# Fitting a minibinder to a DUF86 domain

How can a small protein cover exposed hydrocarbon without stranding the charges around it? That is the problem posed by this site on a DUF86 domain-containing protein from a Candidatus Bathyarchaeota archaeon, whose helices mix leucine and isoleucine with arginine, lysine and acidic residues. All structures and binding effects here come from computation, not from experiment.

Target sequence: MKGVGIMQSREEILNILIDALLEEIAKTTEELREASPSQRQKLRYTLRDLSLALARLLDRLPEETDIEQWWREIERKIPKERVLRIREKALTVKQASKTVKG

Starting minibinder, 78 residues: MEDLDARQLEREFKEIKRRAKGSSPNSTIDLLFELLEAFFRNSSSSPDVLKFAAKMVARYIKEQTQQFDEDEEEFRRR

Here is the predicted structure of the unmutated complex.
């Protein structure tokens, strides 16, 4: 129906955003494996920025969210080393939120 | 994608990107996510539009990284 009343929950909105961003991270990770030395440096910076964006997006999830389910999905799509970097950035984002420095 | 909401979202994306030219990518990305949450919670757009918006954010990030390769350390240090 074209009526109103089917509002996506905040979590559903974030899930779609997270999934799309995670797909981009996975694709860029694969590109990095086959990149030339100069392209690797650019791709590494791209991955850093995408990872930080994902971390910021994860920080927007409601506190009651099952974040462990998201970490399991991320771990399935991304090499473990990258997952650890994303998790580190997520902690940094949370700390920055509290200090209000930015 | 043919939704009127997608057109409005694209216009708002362009405005945020323009205002954020001197800002860090982190600040701009936060504004884009806030926009997407507000836009979608109004129930005026389909999930397909939101998925499209997420891809626009990813594309914005890739575009900013290319610009940063020329002055990346200086820009990021701020």
């Amino acid at each position: 129906m074209k009526g109103v009343g089917i509002m996506q929950s905040r979590e559903e909105i974030l899930n779609i955003l997270i999934d799309a961003l995670l797909e981009e991270i996975a694709k860029t990770t694969e590109e990095l494996r086959e990149a030339s030395p100069s392209q690797r440096q650019k791709l590494r910076y791209t991955l850093r920025d995408l990872s930080l964006a994902l971390a910021r997006l994860l920080d927007r999830l409601p506190e009651e969210t099952d974040i462990e389910q998201w970490w399991r999905e991320i771990e399935r799509k991304i090499p473990k080393e990258r997952v650890l970097r994303i998790r580190e950035k997520a902690l940094t984002v949370k700390q920055a939120s509290k200090t209000v420095k930015g | 994608m043919e939704d009127l909401d997608a057109r409005q979202l694209e216009r708002e994306f362009k405005e945020i990107k323009r205002r954020a030219k001197g800002s860090s990518p982190n600040s701009t990305i936060d504004l884009l996510f806030e926009l997407l949450e507000a836009f979608f919670r109004n129930s005026s757009s389909s999930p397909d539009v939101l998925k499209f918006a997420a891809k626009m954010v990813a594309r914005y990030i890739k575009e900013q990284t290319q610009q940063f390769d020329e002055d990346e350390e200086e820009f990021r240090r701020r």

Each step mutates the running best, initially this starting design, and is compared with it. Mutations are always in the binder.

## Step 1

What do E34D, F40L and E72V do together?

Result: The calculation disfavors them. In binder helix 2, E34 grazes target R60 and F40 lies against target I13, while E72 in helix 4 meets target Y45. Shorter side chains might weaken these contacts, but the variant has no reliable placement to confirm this.

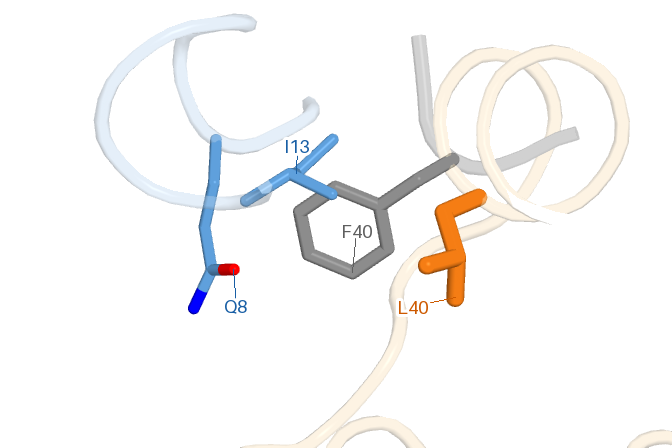
F40L beside target Q8 and I13, with the old side chain gray, the new one orange and target residues blue. These views use one predicted model apiece and draw its polar contacts as dashes; the text counts only contacts that most of the models share.

## Step 2

How do F40A, L50Y and D69S fare?

Result: They are predicted to be harmful. L50, in binder helix 3, rests on target I13, I16 and L17, and D69 only brushes target K42 and Y45. Tyrosine may crowd that aliphatic patch while alanine uncovers I13, though the new binding geometry is uncertain.

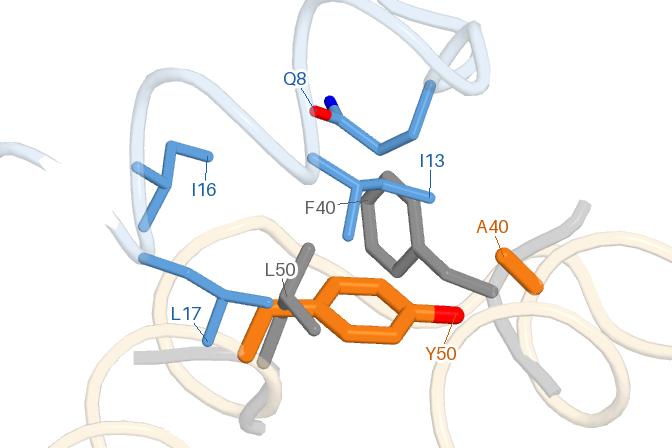
L50Y and F40A with target Q8, I13, I16 and L17.

## Step 3

What follows from S43D with E72Y?

Result: The pair is predicted to destabilize the complex greatly. S43, in a binder loop, skims target M7, and E72 lies against target Y45. One mutation adds charge and the other an aromatic ring. No dependable pose emerges, and the old contacts do not explain so large a loss.

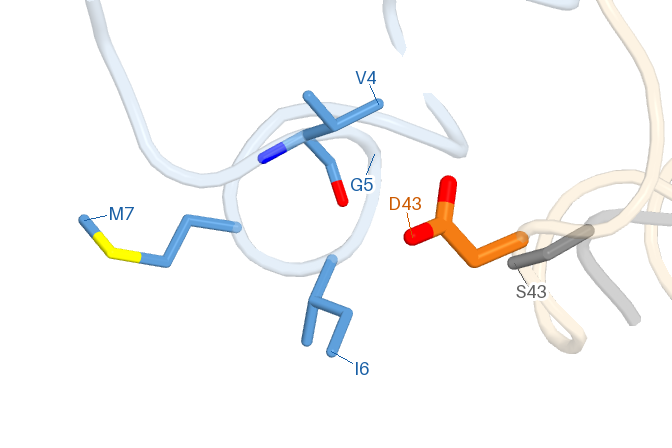
S43D near target V4, G5, I6 and M7.

## Step 4

What is the effect of I29L, E37I and A54P?

Result: They are predicted to be harmless, with no clear gain, so the running best stands. L29 adds target R56 to its contact with A53, and P54 adds target A20 to L17. I37 gives up salt bridges to target R10 and R60 but lies against R10, I13 and L14.

As the binder shifts, its D30 pairs with R60 and its E34 with R10, while its L36 leaves L17 and its K62 loses target E24. Gains and losses may cancel.

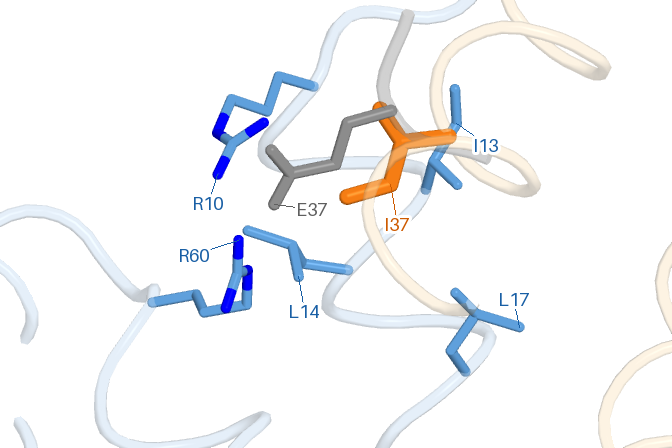
E37I with target R10, I13, L14, L17 and R60.

## Step 5

What happens with F40V and L50F?

Result: The calculation strongly disfavors them and cannot place the binder reliably. Both original residues touch target I13. Moving the aromatic ring from position 40 to 50 keeps both hydrophobic, which suggests that shape matters as well.

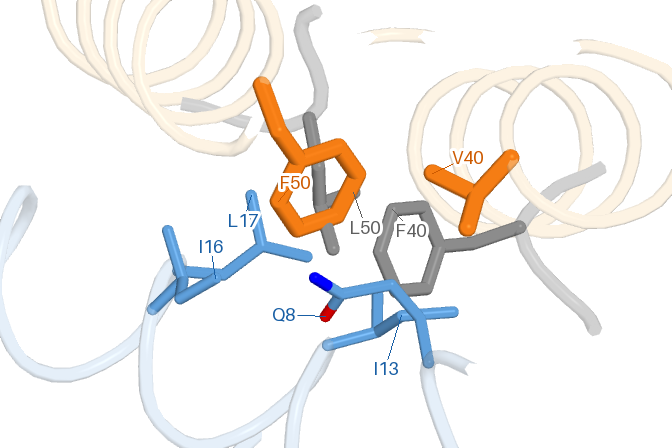
L50F and F40V with target Q8, I13, I16 and L17.

## Step 6

How does the complex respond to N26E and I29V?

Result: The pair is strongly favored by the calculation and becomes the running best. In binder helix 2, E26 retains asparagine's contacts with target L52 and R56. The smaller V29 keeps target A53 and adds R56 and L57.

Binder P25 now meets target D49 and L52, and D30 gains a salt bridge to target R60. Binder E37 loses that bridge, F33 loses L57, and F40 loses target I13. Valine may let the helix settle closer, and glutamate may suit the nearby arginine, but neither is tested alone.

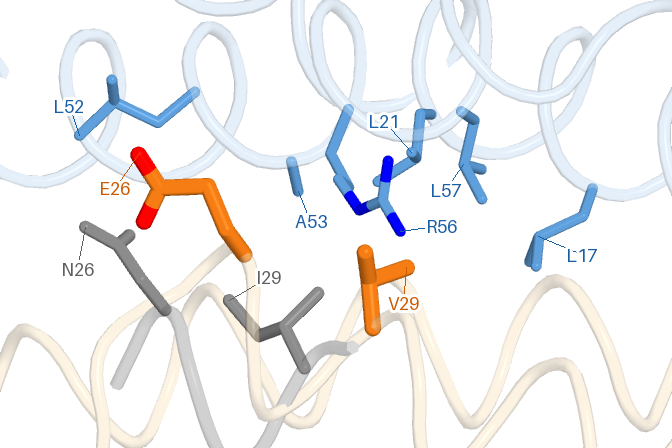
I29V and N26E with target L52, A53, R56 and L57.

## Step 7

Where do S45D and F68Q lead?

Result: A large destabilization of the complex is predicted. Both lie in binder loops. D45 grazes target G5 and I6 as well as Q8, which serine already brushed. Q68 loses phenylalanine's contact with target Y45, and binder E34 loses a salt bridge to target R10. Losing the aromatic pairing could be costly, as could the added charge.

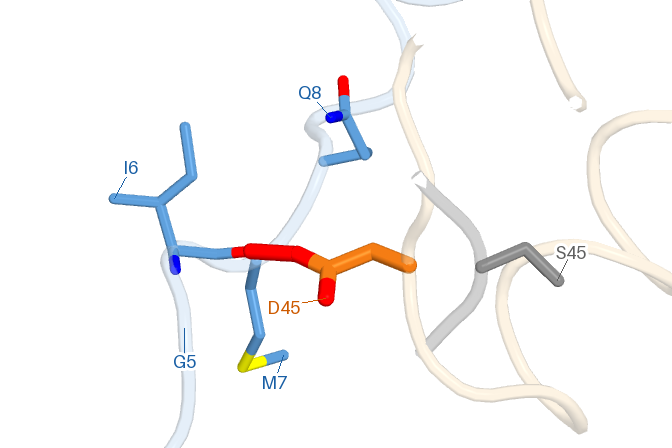
S45D beside target G5, I6, M7 and Q8.

## Step 8

What about L50Y with F68Y?

Result: These are predicted to be very harmful, leaving no trustworthy pose. Binder L50 covers target I13 and I16, and F68 meets target Y45. Both mutations bring a hydroxyl to a packing contact, and at position 50 the ring adds bulk that may not fit.

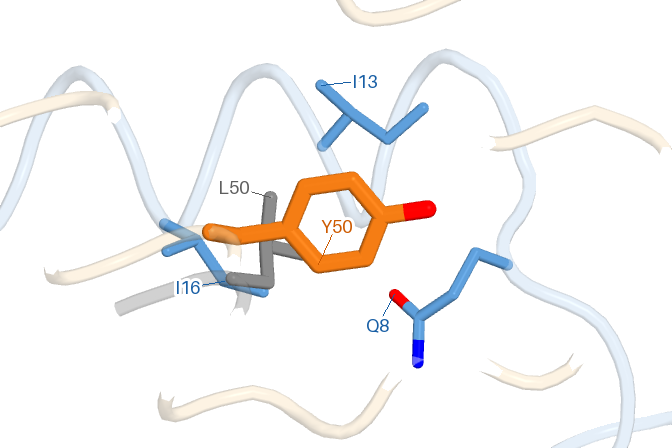
L50Y with target Q8, I13 and I16.

## Step 9

What comes of D30E and S45D?

Result: The calculation disfavors them by a wide margin. Binder D30 bridges target R56 and R60, and glutamate keeps its charge on a longer arm. S45D again puts an acid near target Q8. With the new arrangement unresolved, this step cannot separate their effects.

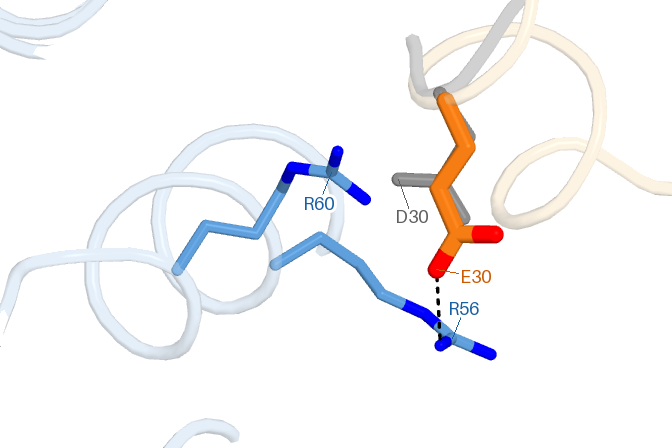
D30E with target R56 and R60.

## Step 10

And D30E with L50I?

Result: This pair is predicted to stabilize the complex and joins N26E and I29V in the running best. E30 keeps its packing and salt bridge with target R56 but releases R60. I50 covers target I16 and L17, where leucine covered I13 and I16.

The binder shifts, bringing F33 onto target A53 and L57, and E37 onto L14. Binder P25 leaves target D49 and L52, and V29 leaves A53. The new hydrophobic packing may outweigh these losses. Since D30E is tolerated here, suspicion for step 9 falls on S45D.

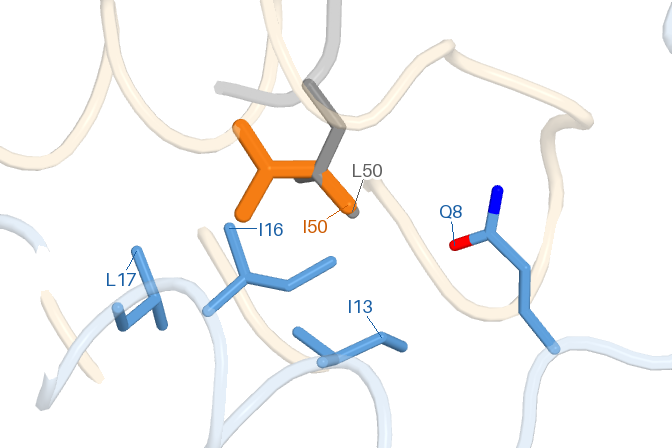
L50I with target Q8, I13, I16 and L17.

## Step 11

How do F40S, D69N and E73K compare?

Result: They are heavily disfavored by the calculation. S40 still touches target I13, though with far less hydrocarbon. In helix 4, N69 stays on target Y45, and position 73 remains without a lasting contact.

The binder moves, regaining contacts from P25 to target D49, V29 to A53 and E30 to R60. It loses the F33 and E37 packing gained in step 10, which may be worth more.

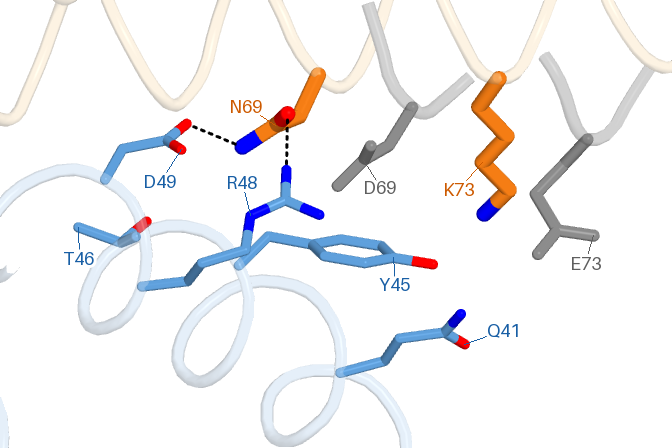
D69N and E73K with target Y45, T46, R48 and D49.

## Step 12

What do E37Q and I61N bring?

Result: Severe harm is predicted, and the binder's position becomes uncertain. E37Q removes the charge that pairs with target R10 and R60. I61N, in helix 3, makes polar a side chain resting on target D49 and L50. Step 4 tolerated an uncharged residue at 37, so charge alone may not explain this.

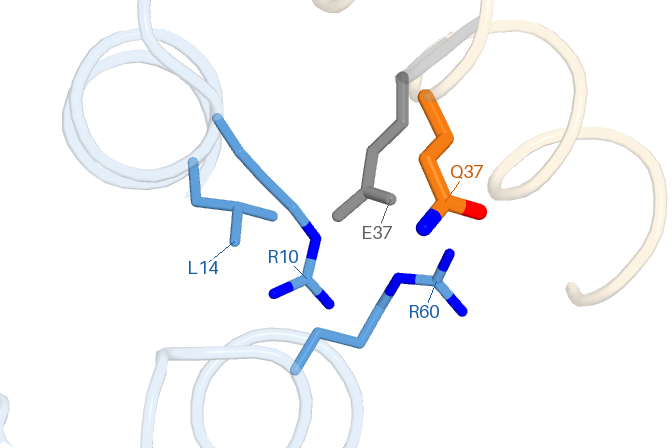
E37Q, laid onto the earlier design's pose, with target R10, L14 and R60.

## Step 13

What is the outcome of F33S, F40E and A58L?

Result: They are predicted to destabilize the complex sharply. Binder F33 lies across target A53, L57 and R60, F40 covers I13, and A58 sits against E24. No credible pose remains, plausibly because two rings turn polar while a small contact residue grows.

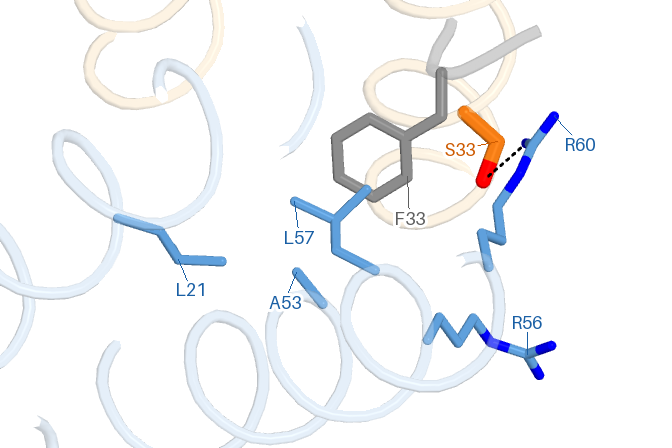
F33S with target L21, A53, R56, L57 and R60.

## Step 14

How are E37G, I50W and Q66M received?

Result: The calculation strongly disfavors the trio and finds no convincing fit. Glycine removes the side chain spanning target R10, L14 and R60 and may loosen helix 2. Tryptophan could overfill the space at target I16 and L17, while methionine replaces a polar neighbor of target K42.

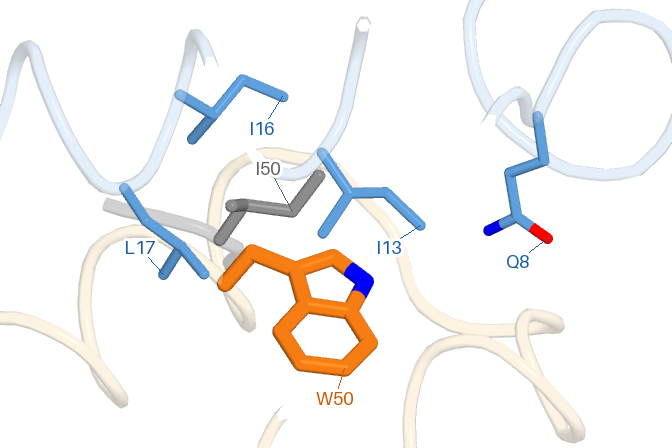
I50W with target Q8, I13, I16 and L17.

## Step 15

What changes with E26Q, N42F and I50F?

Result: They are predicted to do substantial harm, with no clear docking position. Binder E26 touches target L52, and N42 has no regular partner. I50F again offers a ring to target I16 and L17, a feature shared with several disfavored variants, though never isolated.

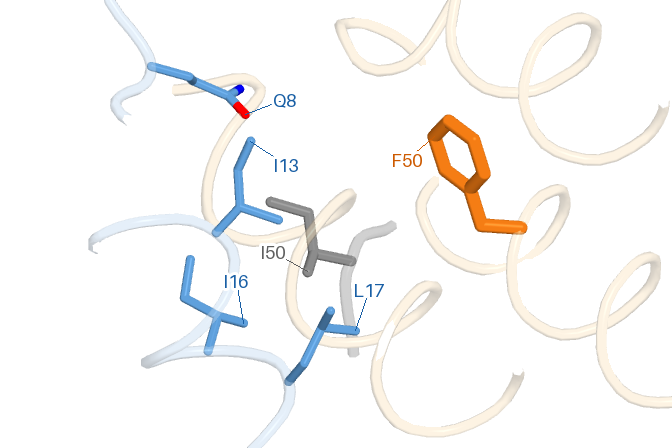
I50F, laid onto the earlier design's pose, with target Q8, I13, I16 and L17.

## Step 16

What do P47V and A54N do?

Result: The modelled complex is greatly destabilized and has no reliable geometry. In binder helix 3, P47 meets target I16 and A54 meets L17. Valine changes the backbone's preferences, and asparagine may press an unpartnered amide against leucine, where step 4 tolerated nonpolar proline.

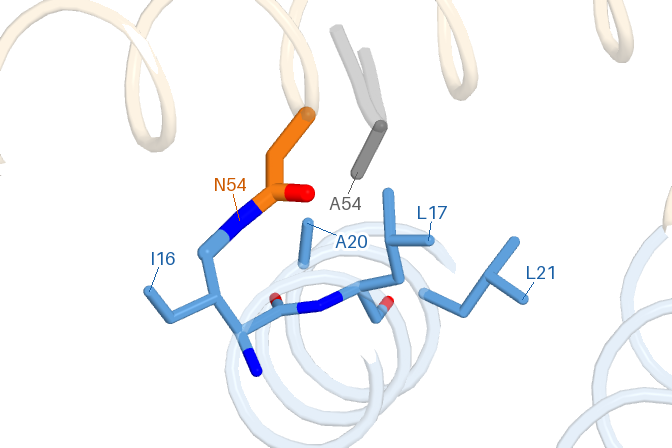
A54N with target I16, L17, A20 and L21.

## Step 17

How do S45L, I50T and A58G perform?

Result: They are predicted to be highly harmful, and the pose is undetermined. Binder S45 makes a backbone hydrogen bond to target Q8, which leucine could in principle keep. Threonine brings polarity to target I16 and L17, and glycine removes the methyl against target E24. Either might undermine helix 3's fit.

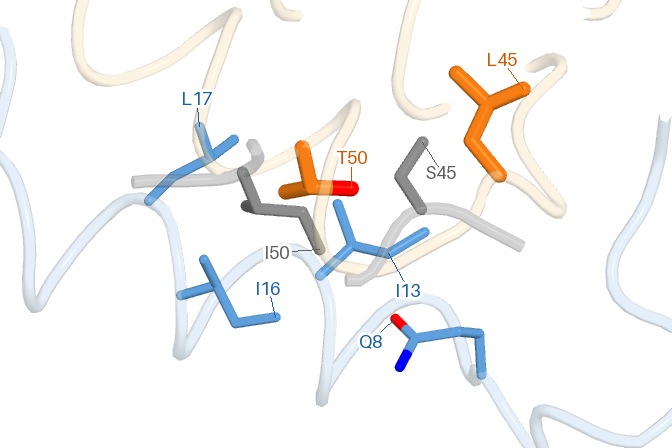
I50T and S45L with target Q8, I13, I16 and L17.

## Step 18

What follows F40Y, R41V and E73R?

Result: The calculation firmly rejects them as a strongly disfavored set. Binder F40 rests on target I13, R41 grazes it, and E73 has no steady partner. An added hydroxyl or a helix-weakening valine might disturb helix 2, but without a dependable pose the cause stays open.

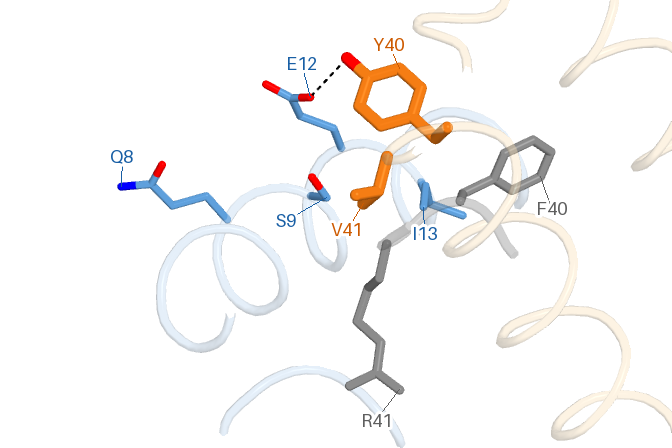
F40Y and R41V with target Q8, S9, E12 and I13.

## Step 19

What results from E12R, K62R and E72D?

Result: They are predicted to be helpful and are carried forward. In helix 3, R62 keeps lysine's contact with target T46 and adds a hydrogen bond to T28 and a salt bridge to E31. Binder T65 switches its hydrogen bond from target D49 to T46, and L36 leaves target L17.

Positions 12 and 72 make no lasting target contact before or after. Arginine's broad hydrogen-bonding head at 62 is therefore a plausible source of the gain, although it is not isolated.

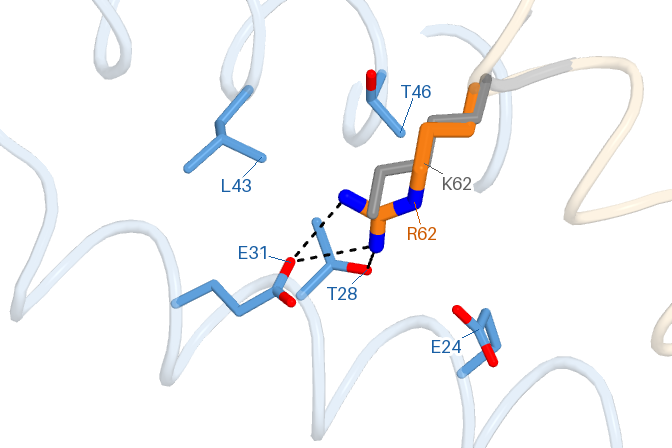
K62R with target E24, T28, E31, L43 and T46.

## Which design comes out best?

The design from step 19 carries E12R, N26E, I29V, D30E, L50I, K62R and E72D. The calculation strongly favors it over the start and models its interface with confidence.

Final sequence: MEDLDARQLERRFKEIKRRAKGSSPESTVELLFELLEAFFRNSSSSPDVIKFAAKMVARYIREQTQQFDEDDEEFRRR

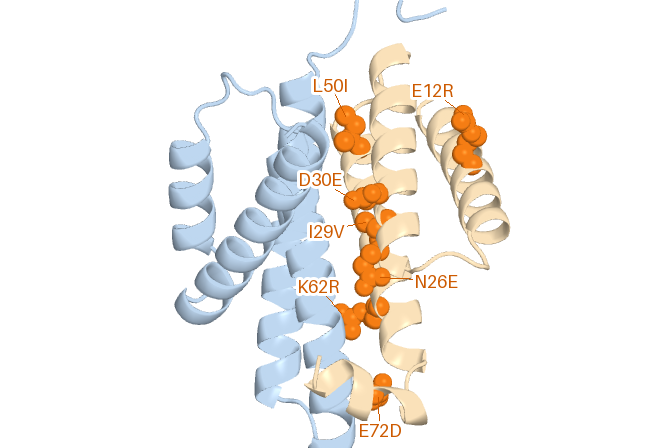
The final complex, with the target pale blue, the binder pale orange and side chains that differ from the start as orange spheres.

## What does this target want from a binder?

The predictions favor hydrophobic contacts bordered by complementary charges. Binder F33 covers target A53 and L57, F40 covers I13, and the compact nonpolar P47, I50 and A54 cover I16 and L17. Small A58 sits against target E24, and I61 meets D49 and L50. The largest predicted gain comes with E26 and V29 together.

Around this core, the favored design has acids at binder positions 30 and 37 for target R56, R10 and R60, and arginine at 62 for T28 and E31. Binder T65 hydrogen-bonds to target T46, D69 pairs with K42, and F75 lies on Y45.

The predictions argue against aromatic or polar residues at binder position 50, replacing F40, aspartate at 45, and polar substitutions at 33, 54 or 61. Each warning rests on combined mutations, so it describes a pattern and not a proven single cause.